# Changing a minibinder against a Radiobacillus DUF2487 family protein

The target is a DUF2487 family protein from Radiobacillus.

Target sequence: MQWKESDIMQYIEAKEYVDTLIIPLIPMPLEKEEELVKYAGMAELTHFAAMTIENQFKGRIFLSPSFHYFKSTSKKLDITLLQQWIKQYQQLPFDHVFLFTFDHAWKKVEKELDGTLLWLPAVGGKIEEARASEMMKEQLHQIMDLIQSYWQE

Starting binder: SPPFSFSSISDDLLDAFAAMFAAYDRLVNAFEDDDGDDDDKLEAFRAFSRAKDDFEDRFEEYASQ

Structure prediction before any mutation:
């Protein structure tokens, strides 16, 4: 289920089965002008990857609107704002919360988050195109397997 | 148990996403290459645009079912 009218109507009818939340985490480092194209494209790829994952598990995942942050002066602010977003979602019956991002800066603070980090590789690794494609396929399979492991109870 | 079973992910959709990622990675690398020429950058941009259009078209097919 995504945040759009057609999906929300279906969500209301099936909310007890939609027990998994995915929140994409999207950095917008505006002061890094030379990297804006790279970050804008990774934001788009993160969204499409999350849509692909949601489509694979249609009927169980709620794909949140993306949480955007500016990577400004303090990671503590980013944590506080994200945690307030997660807290609002506690009004809904989610058993599992995933935070989907390419921004590895979240790794140092993962224990402060009320969700499990899922990692998308960032671009610019200077690897051959065929290897980049294969790496991404493997990563998406590993993400899907990890999500399914949380459903094994 | 869930109210519907997972369908296996289509290899076509996964391949389309992976191709889009790889085309974008190539585009970023082309712009970071100080010795690259403008024709290589333009081709990388067009390749990414085609890969994105292909992914969006395939995704719409699966999402509409």
């Amino acid at each position: 289920m995504q945040w759009k009218e057609s999906d929300i109507m279906q969500y209301i009818e099936a909310k007890e089965y939609v027990d998994t939340l995915i929140i994409p985490l999207i950095p917008m480092p505006l002061e890094k002008e030379e990297e804006l194209v790279k970050y804008a494209g990774m934001a788009e790829l993160t969204h499409f990857a999350a849509m692909t994952i949601e489509n694979q598990f249609k009927g169980r995942i709620f794909l949140s609107p993306s949480f955007h942050y500016f990577k400004s002066t303090s990671k503590k602010l980013d944590i506080t704002l994200l945690q307030q977003w997660i807290k609002q979602y506690q009004q809904l019956p989610f058993d599992h919360v995933f935070l989907f991002t390419f921004d590895h800066a979240w790794k140092k603070v993962e224990k402060e988050l009320d969700g499990t980090l899922l990692w998308l590789p960032a671009v610019g690794g200077k690897i051959e195109e065929a290897r980049a494609s294969e790496m991404m396929k493997e990563q998406l399979h590993q993400i899907m397997d990890l999500i399914q492991s949380y459903w094994q109870e | 148990s869930p109210p519907f079973s997972f369908s296996s992910i289509s290899d076509d959709l996964l391949d389309a996403f992976a191709a889009m990622f790889a085309a974008y990675d190539r585009l970023v690398n082309a712009f970071e290459d100080d010795d690259g020429d403008d024709d290589d950058k333009l081709e990388a941009f067009r390749a990414f645009s085609r890969a994105k259009d292909d992914f969006e078209d395939r995704f719409e097919e699966y999402a509409s079912q």

All structures and binding effects described here were computed, and none was measured.

## Helix 2 and the first half of helix 1

Phe59His left predicted binding unchanged from the parent, the best design so far. On the binder's helix 2, Phe59 had rested against target Met51 and Asn55. Histidine kept Met51 and traded Asn55 for a hydrogen bond to target Gln2, apparently an even exchange.

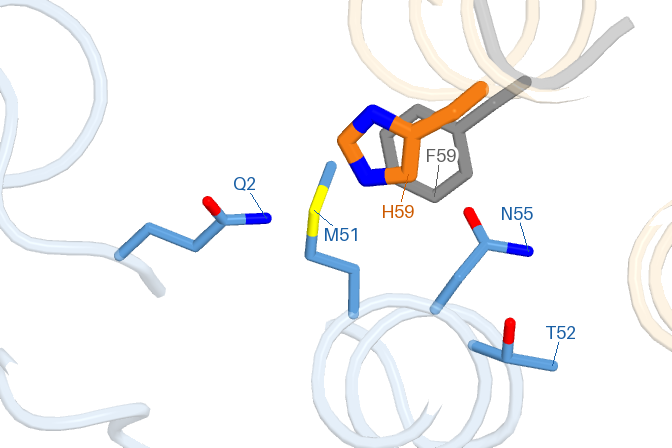
Phe59His near target Gln2, Met51 and Asn55, with the old side chain in gray, the new one in orange and target residues in blue. Only one of the repeated predictions is pictured each time, with dashes for its possible hydrogen bonds; some don't hold up in repeat predictions, and the text doesn't count them.

Leu13Arg also made no difference to predicted binding. In helix 1, leucine had packed against target Thr52, whereas arginine lay against Asn55 and hydrogen-bonded to it. This polar patch seemed to accept either chemistry.

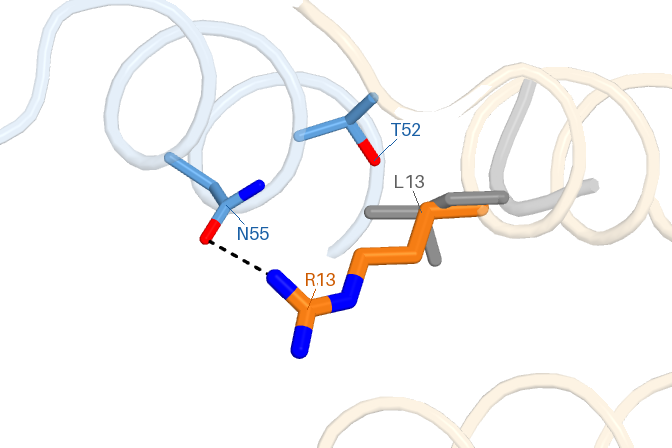
Leu13Arg with target Thr52 and Asn55.

With Phe17Asn, predicted binding was far weaker. The phenylalanine had sat among target Leu45, Phe48, Ala49, Met136 and Leu140, and without it the binder could not be placed reliably. A small polar amide probably could not fill so hydrophobic a pocket.

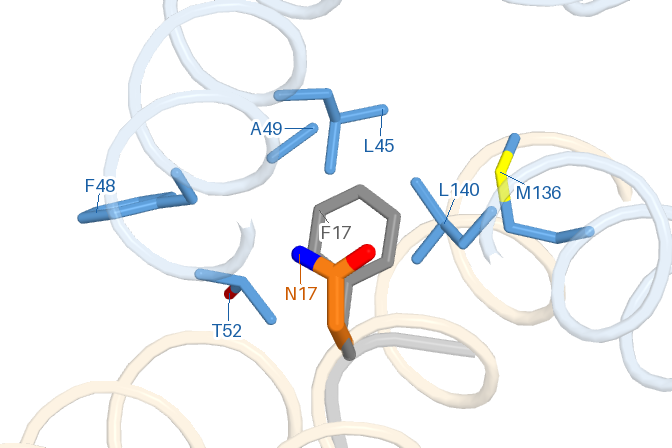
Phe17Asn laid onto the parent's pose, among target Leu45, Phe48, Ala49, Met136 and Leu140.

Leu14Gln had no appreciable effect on predicted binding. Leucine had touched target Leu140 and His141; glutamine instead lay against Lys137 and Met144 and hydrogen-bonded to Gln56. The new contacts may have made up for the old.

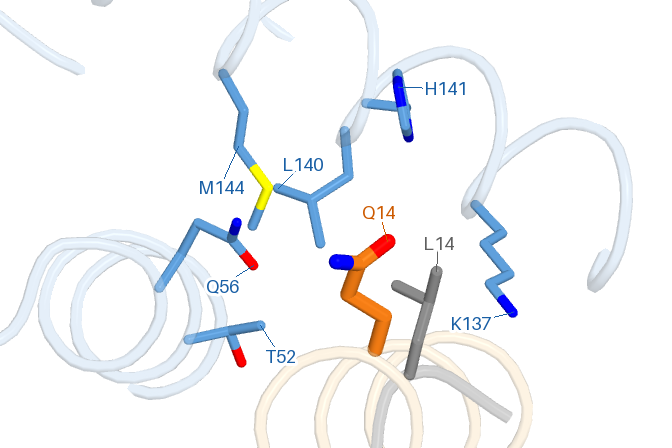
Leu14Gln with target Gln56, Lys137, Leu140, His141 and Met144.

## The N-terminal loop

Predicted binding was unchanged by Pro3Val. The proline had leaned on target Tyr17, while valine found no lasting partner, suggesting that this loop contact contributed little.

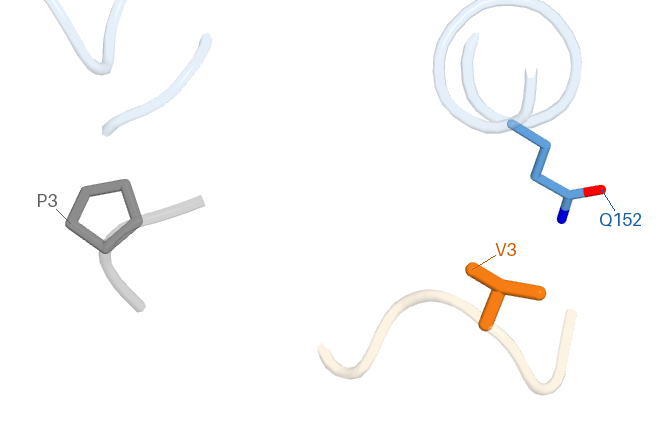
Pro3Val near target Gln152, with the old binder laid onto the new pose.

Phe6Leu was expected neither to help nor to hurt. Phe6 had only grazed target Gln56, Phe57 and Gln148, and leucine made no persistent contact. There was probably little to lose.

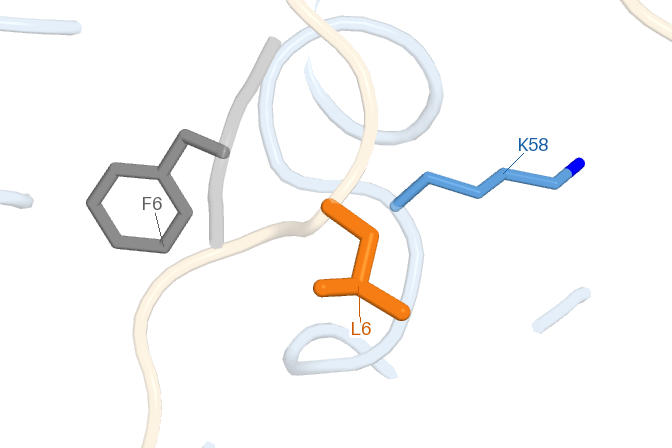
Phe6Leu near target Lys58, with the old binder laid onto the new pose.

Ser1Tyr left predicted binding where it was. Neither serine nor the much larger tyrosine engaged the target consistently from the tip of the chain.

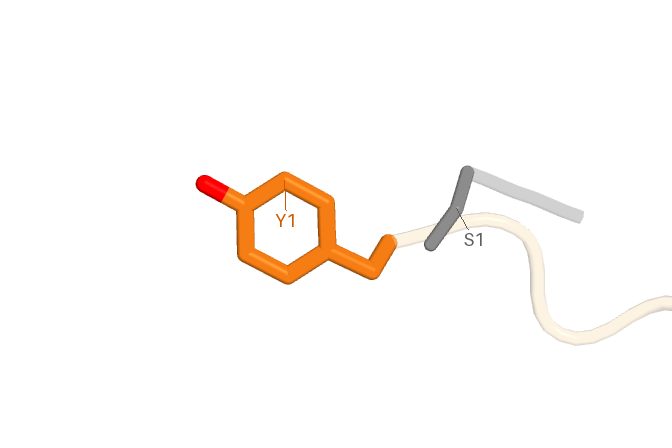
Ser1Tyr, with no target residue close enough to draw.

## Along helix 1

For Val28Thr, predicted binding matched the parent's. Both side chains packed against target Lys38 and Val123. Threonine has nearly the shape of valine, with a hydroxyl replacing one methyl, which probably preserved the fit.

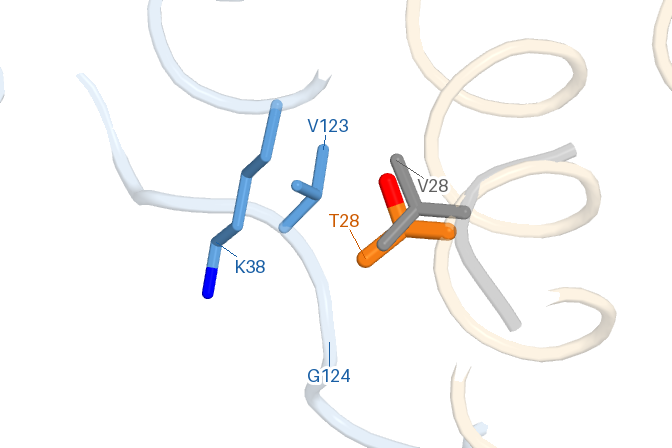
Val28Thr with target Lys38, Val123 and Gly124.

Ile9Met did not shift predicted binding. At the start of helix 1, isoleucine had packed on target Met144, but methionine held no regular contact. The isoleucine's packing therefore appeared dispensable.

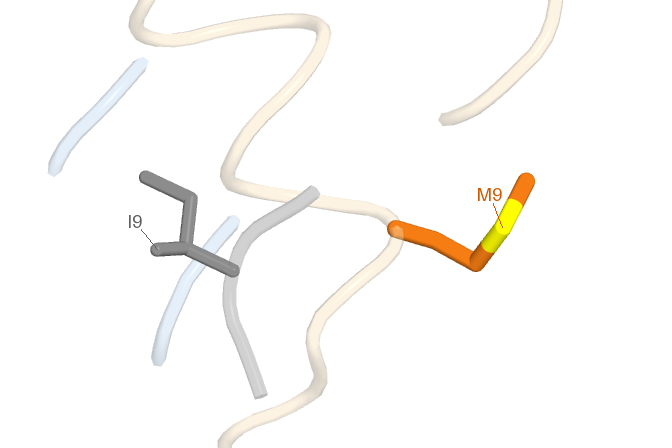
Ile9Met, with the old binder laid onto the new pose and no target residue close enough to draw.

Val28Leu reduced predicted binding. Leucine met the same target residues as valine, Lys38 and Val123, so the contacts alone did not explain the loss. Since threonine was tolerated, the site may prefer a compact, beta-branched side chain to a longer one.

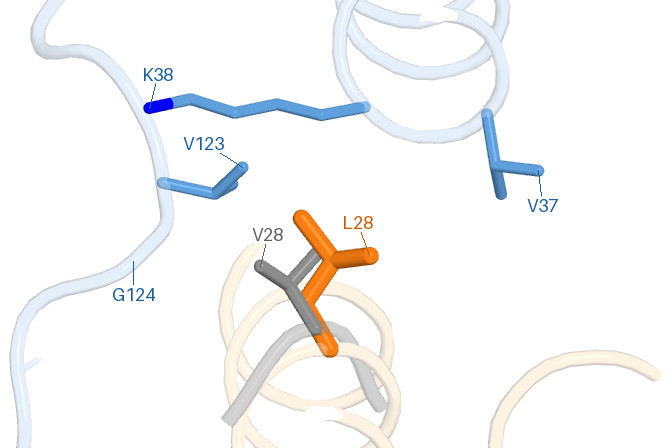
Val28Leu with target Val37, Lys38, Val123 and Gly124.

Met20Gln was expected to hurt binding. Glutamine still lay against target Leu45 and Phe48, as methionine had, but brought a polar amide to a greasy surface that also cradled binder Phe17. The likely cost was shedding water from that amide with no hydrogen bond to the target in return.

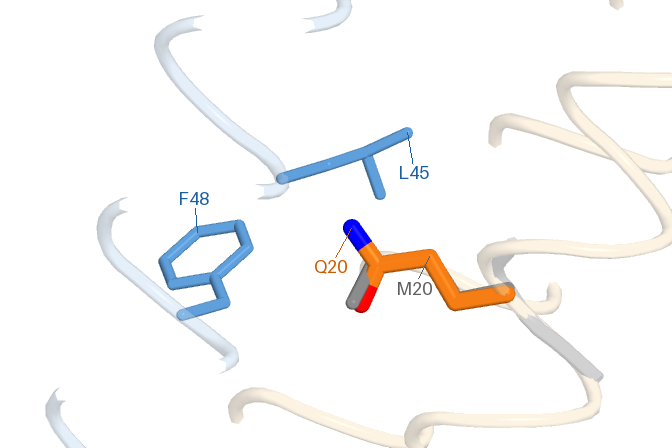
Met20Gln against target Leu45 and Phe48.

## The loop and the start of helix 1

Phe6Glu gave about the same predicted binding as the parent. Of the ring's faint contacts with target Gln56, Phe57 and Gln148, glutamate kept only a brush with Gln56. So loosely engaged a position could apparently take a charge.

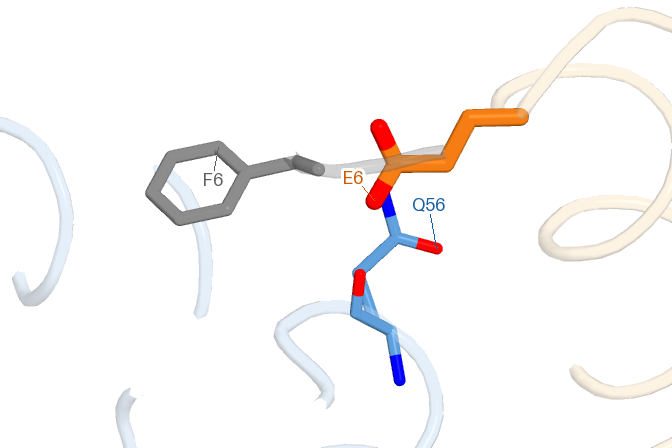
Phe6Glu near target Gln56, with the old binder laid onto the new pose.

With Ser1Val, predicted binding was again unchanged. Like serine, valine had no settled partner on the target, so its added hydrophobicity presumably went unused.

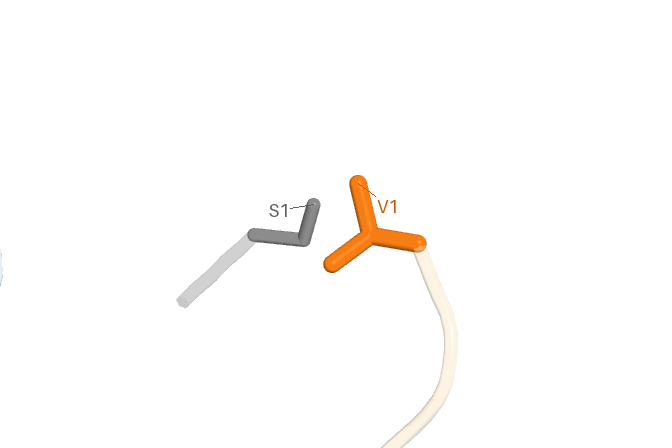
Ser1Val, with the old binder laid onto the new pose and no target residue close enough to draw.

Ile9Asp improved predicted binding, and this variant became the parent. Aspartate gave up the packing on target Met144 and made no stable contact of its own. Elsewhere, binder Leu13 moved from target Thr52 to Asn55, binder Leu14 gained Lys137, and binder Phe21 exchanged Pro121 and Met135 for Ala122.

These shifts did not clearly explain the gain, and methionine had lost Met144 without benefit. One possibility is that aspartate stabilized the binder itself, since a negative charge suits the N-terminal end of a helix.

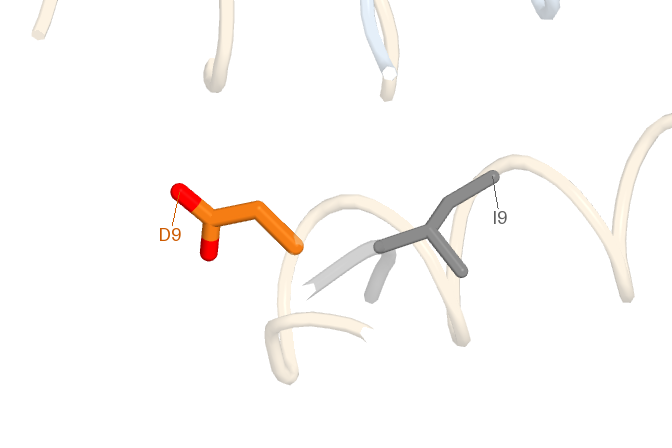
Ile9Asp, with the old binder laid onto the new pose and no target residue close enough to draw.

## Helix 1 at positions 21 and 10

On the Asp9 parent, Phe21Trp left predicted binding unchanged. Tryptophan kept the phenylalanine's contacts with target Ala122, Val123 and Met136, reached Met42, Leu45 and Phe102, and hydrogen-bonded to the Val123 backbone. The pocket seemed to have room for the larger ring, but the extra contacts brought no predicted advantage.

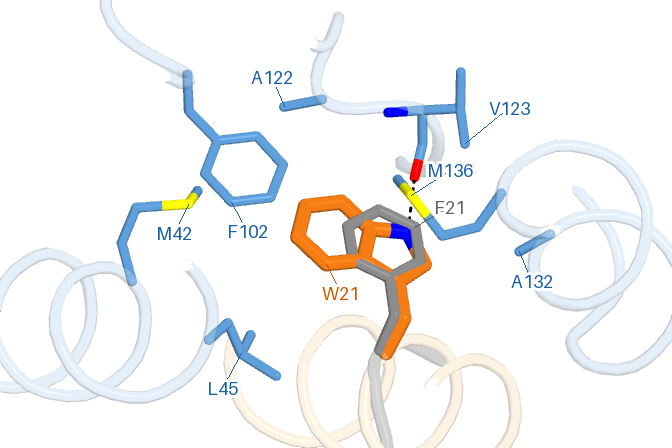
Phe21Trp among target Met42, Leu45, Phe102, Ala122, Val123 and Met136.

Predicted binding was stronger with Ser10Thr, which was carried forward alongside Asp9 as the new parent. Threonine retained the serine's hydrogen bond to target Gln56 and also packed against that residue, plausibly through its extra methyl group.

Farther along the helix, binder Phe21 traded target Ala122 for Phe102, and binder Tyr24 gained packing on Val123 and a hydrogen bond to the Met42 backbone. The benefit may thus have been partly indirect.

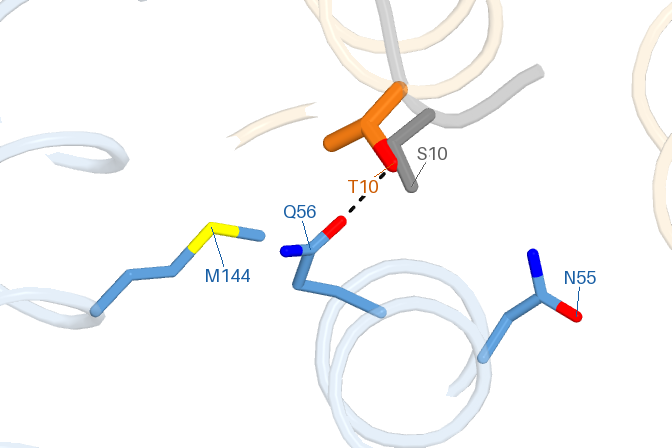
Ser10Thr with target Asn55, Gln56 and Met144.

## The N-terminal loop and position 25

Phe6Leu, now on the Asp9/Thr10 parent, left predicted binding as it was. In this parent, Phe6 packed against target Gln56, His141 and Met144, and leucine kept all but Met144. Even with the loop more closely engaged, an aromatic ring seemed unnecessary.

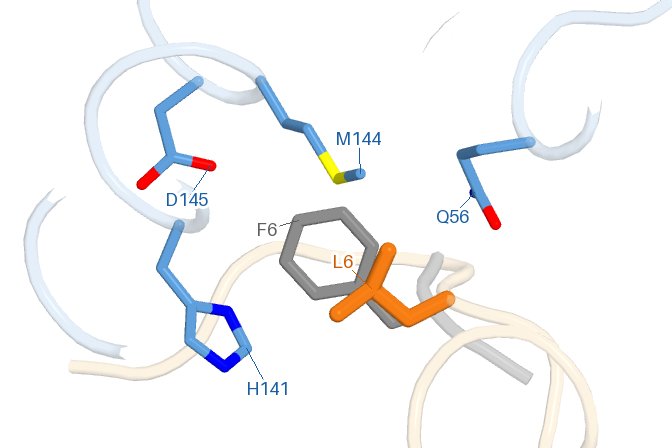
Phe6Leu with target Gln56, His141, Met144 and Asp145.

Ser1Asn was neutral for predicted binding. Asparagine, like serine, formed no sustained contact, consistent with a chain end lying outside the interface.

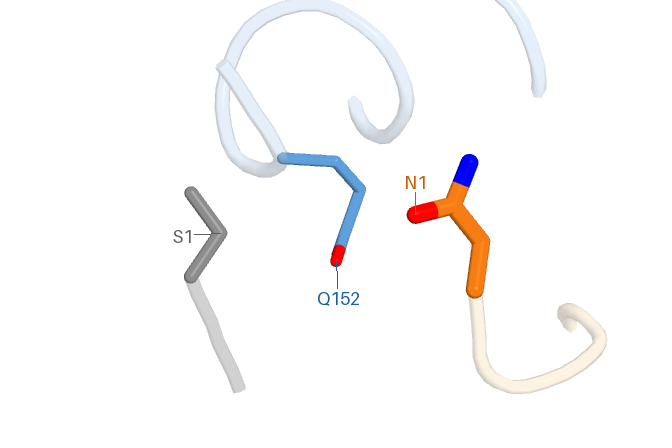
Ser1Asn near target Gln152, with the old binder laid onto the new pose.

Asp25Glu produced no real difference in predicted binding. Both acids hydrogen-bonded to the backbone of target Gly124, so this target loop appeared to accommodate the extra methylene.

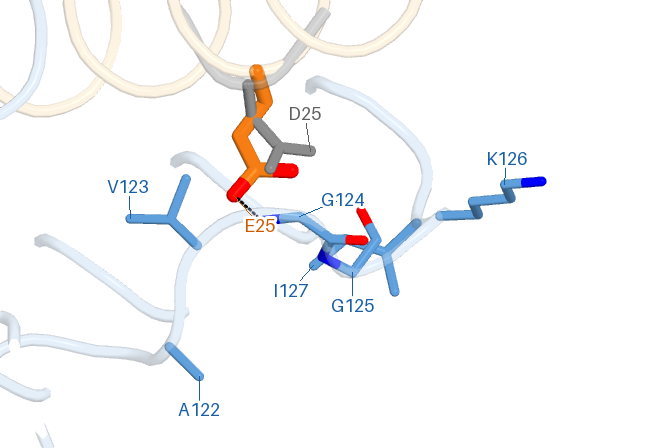
Asp25Glu beside the target segment from Ala122 to Ile127, including Gly124.

## The whole complex

The best design overall was Ile9Asp/Ser10Thr. Its predicted binding was stronger than that of the starting binder, and its interface was modelled with confidence.

Final binder: SPPFSFSSDTDDLLDAFAAMFAAYDRLVNAFEDDDGDDDDKLEAFRAFSRAKDDFEDRFEEYASQ

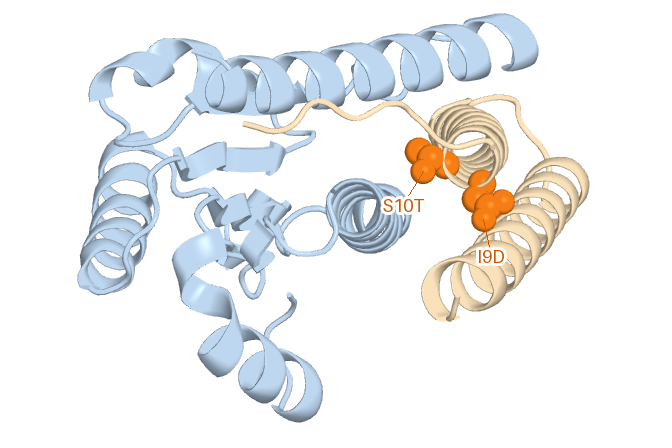
The final complex, with the target in pale blue, the binder in pale orange and the changed side chains, Asp9 and Thr10, as orange spheres.

## What the target wants from a binder

The predictions favored a hydrophobic center on helix 1. Binder position 17 called for a large nonpolar side chain, here phenylalanine, in the pocket formed by target Leu45, Phe48, Ala49, Met136 and Leu140. Beside it, position 20 favored methionine over glutamine, and position 21 accepted phenylalanine or tryptophan against target Met136.

Toward the ends of the helix, the predictions favored compact side chains: valine or threonine at 28 against target Lys38 and Val123, threonine at 10 against target Gln56, and aspartate at 9, although it had no direct partner. Either acid served at 25, facing the target Gly124 backbone.

The final model also placed binder Tyr24 against the target backbone at Lys38 and Met42, and binder Phe55 against target Phe48. Salt bridges joined binder Asp11 and Asp15 to target Lys137, and binder Lys52 to target Glu44. These binder residues were never changed, so their importance remained untested.

Binder positions 1, 3, 6, 13, 14 and 59 tolerated the changes tried, with no predicted gain. What the predictions disfavored was a polar amide at 17 or 20 and the longer leucine at 28.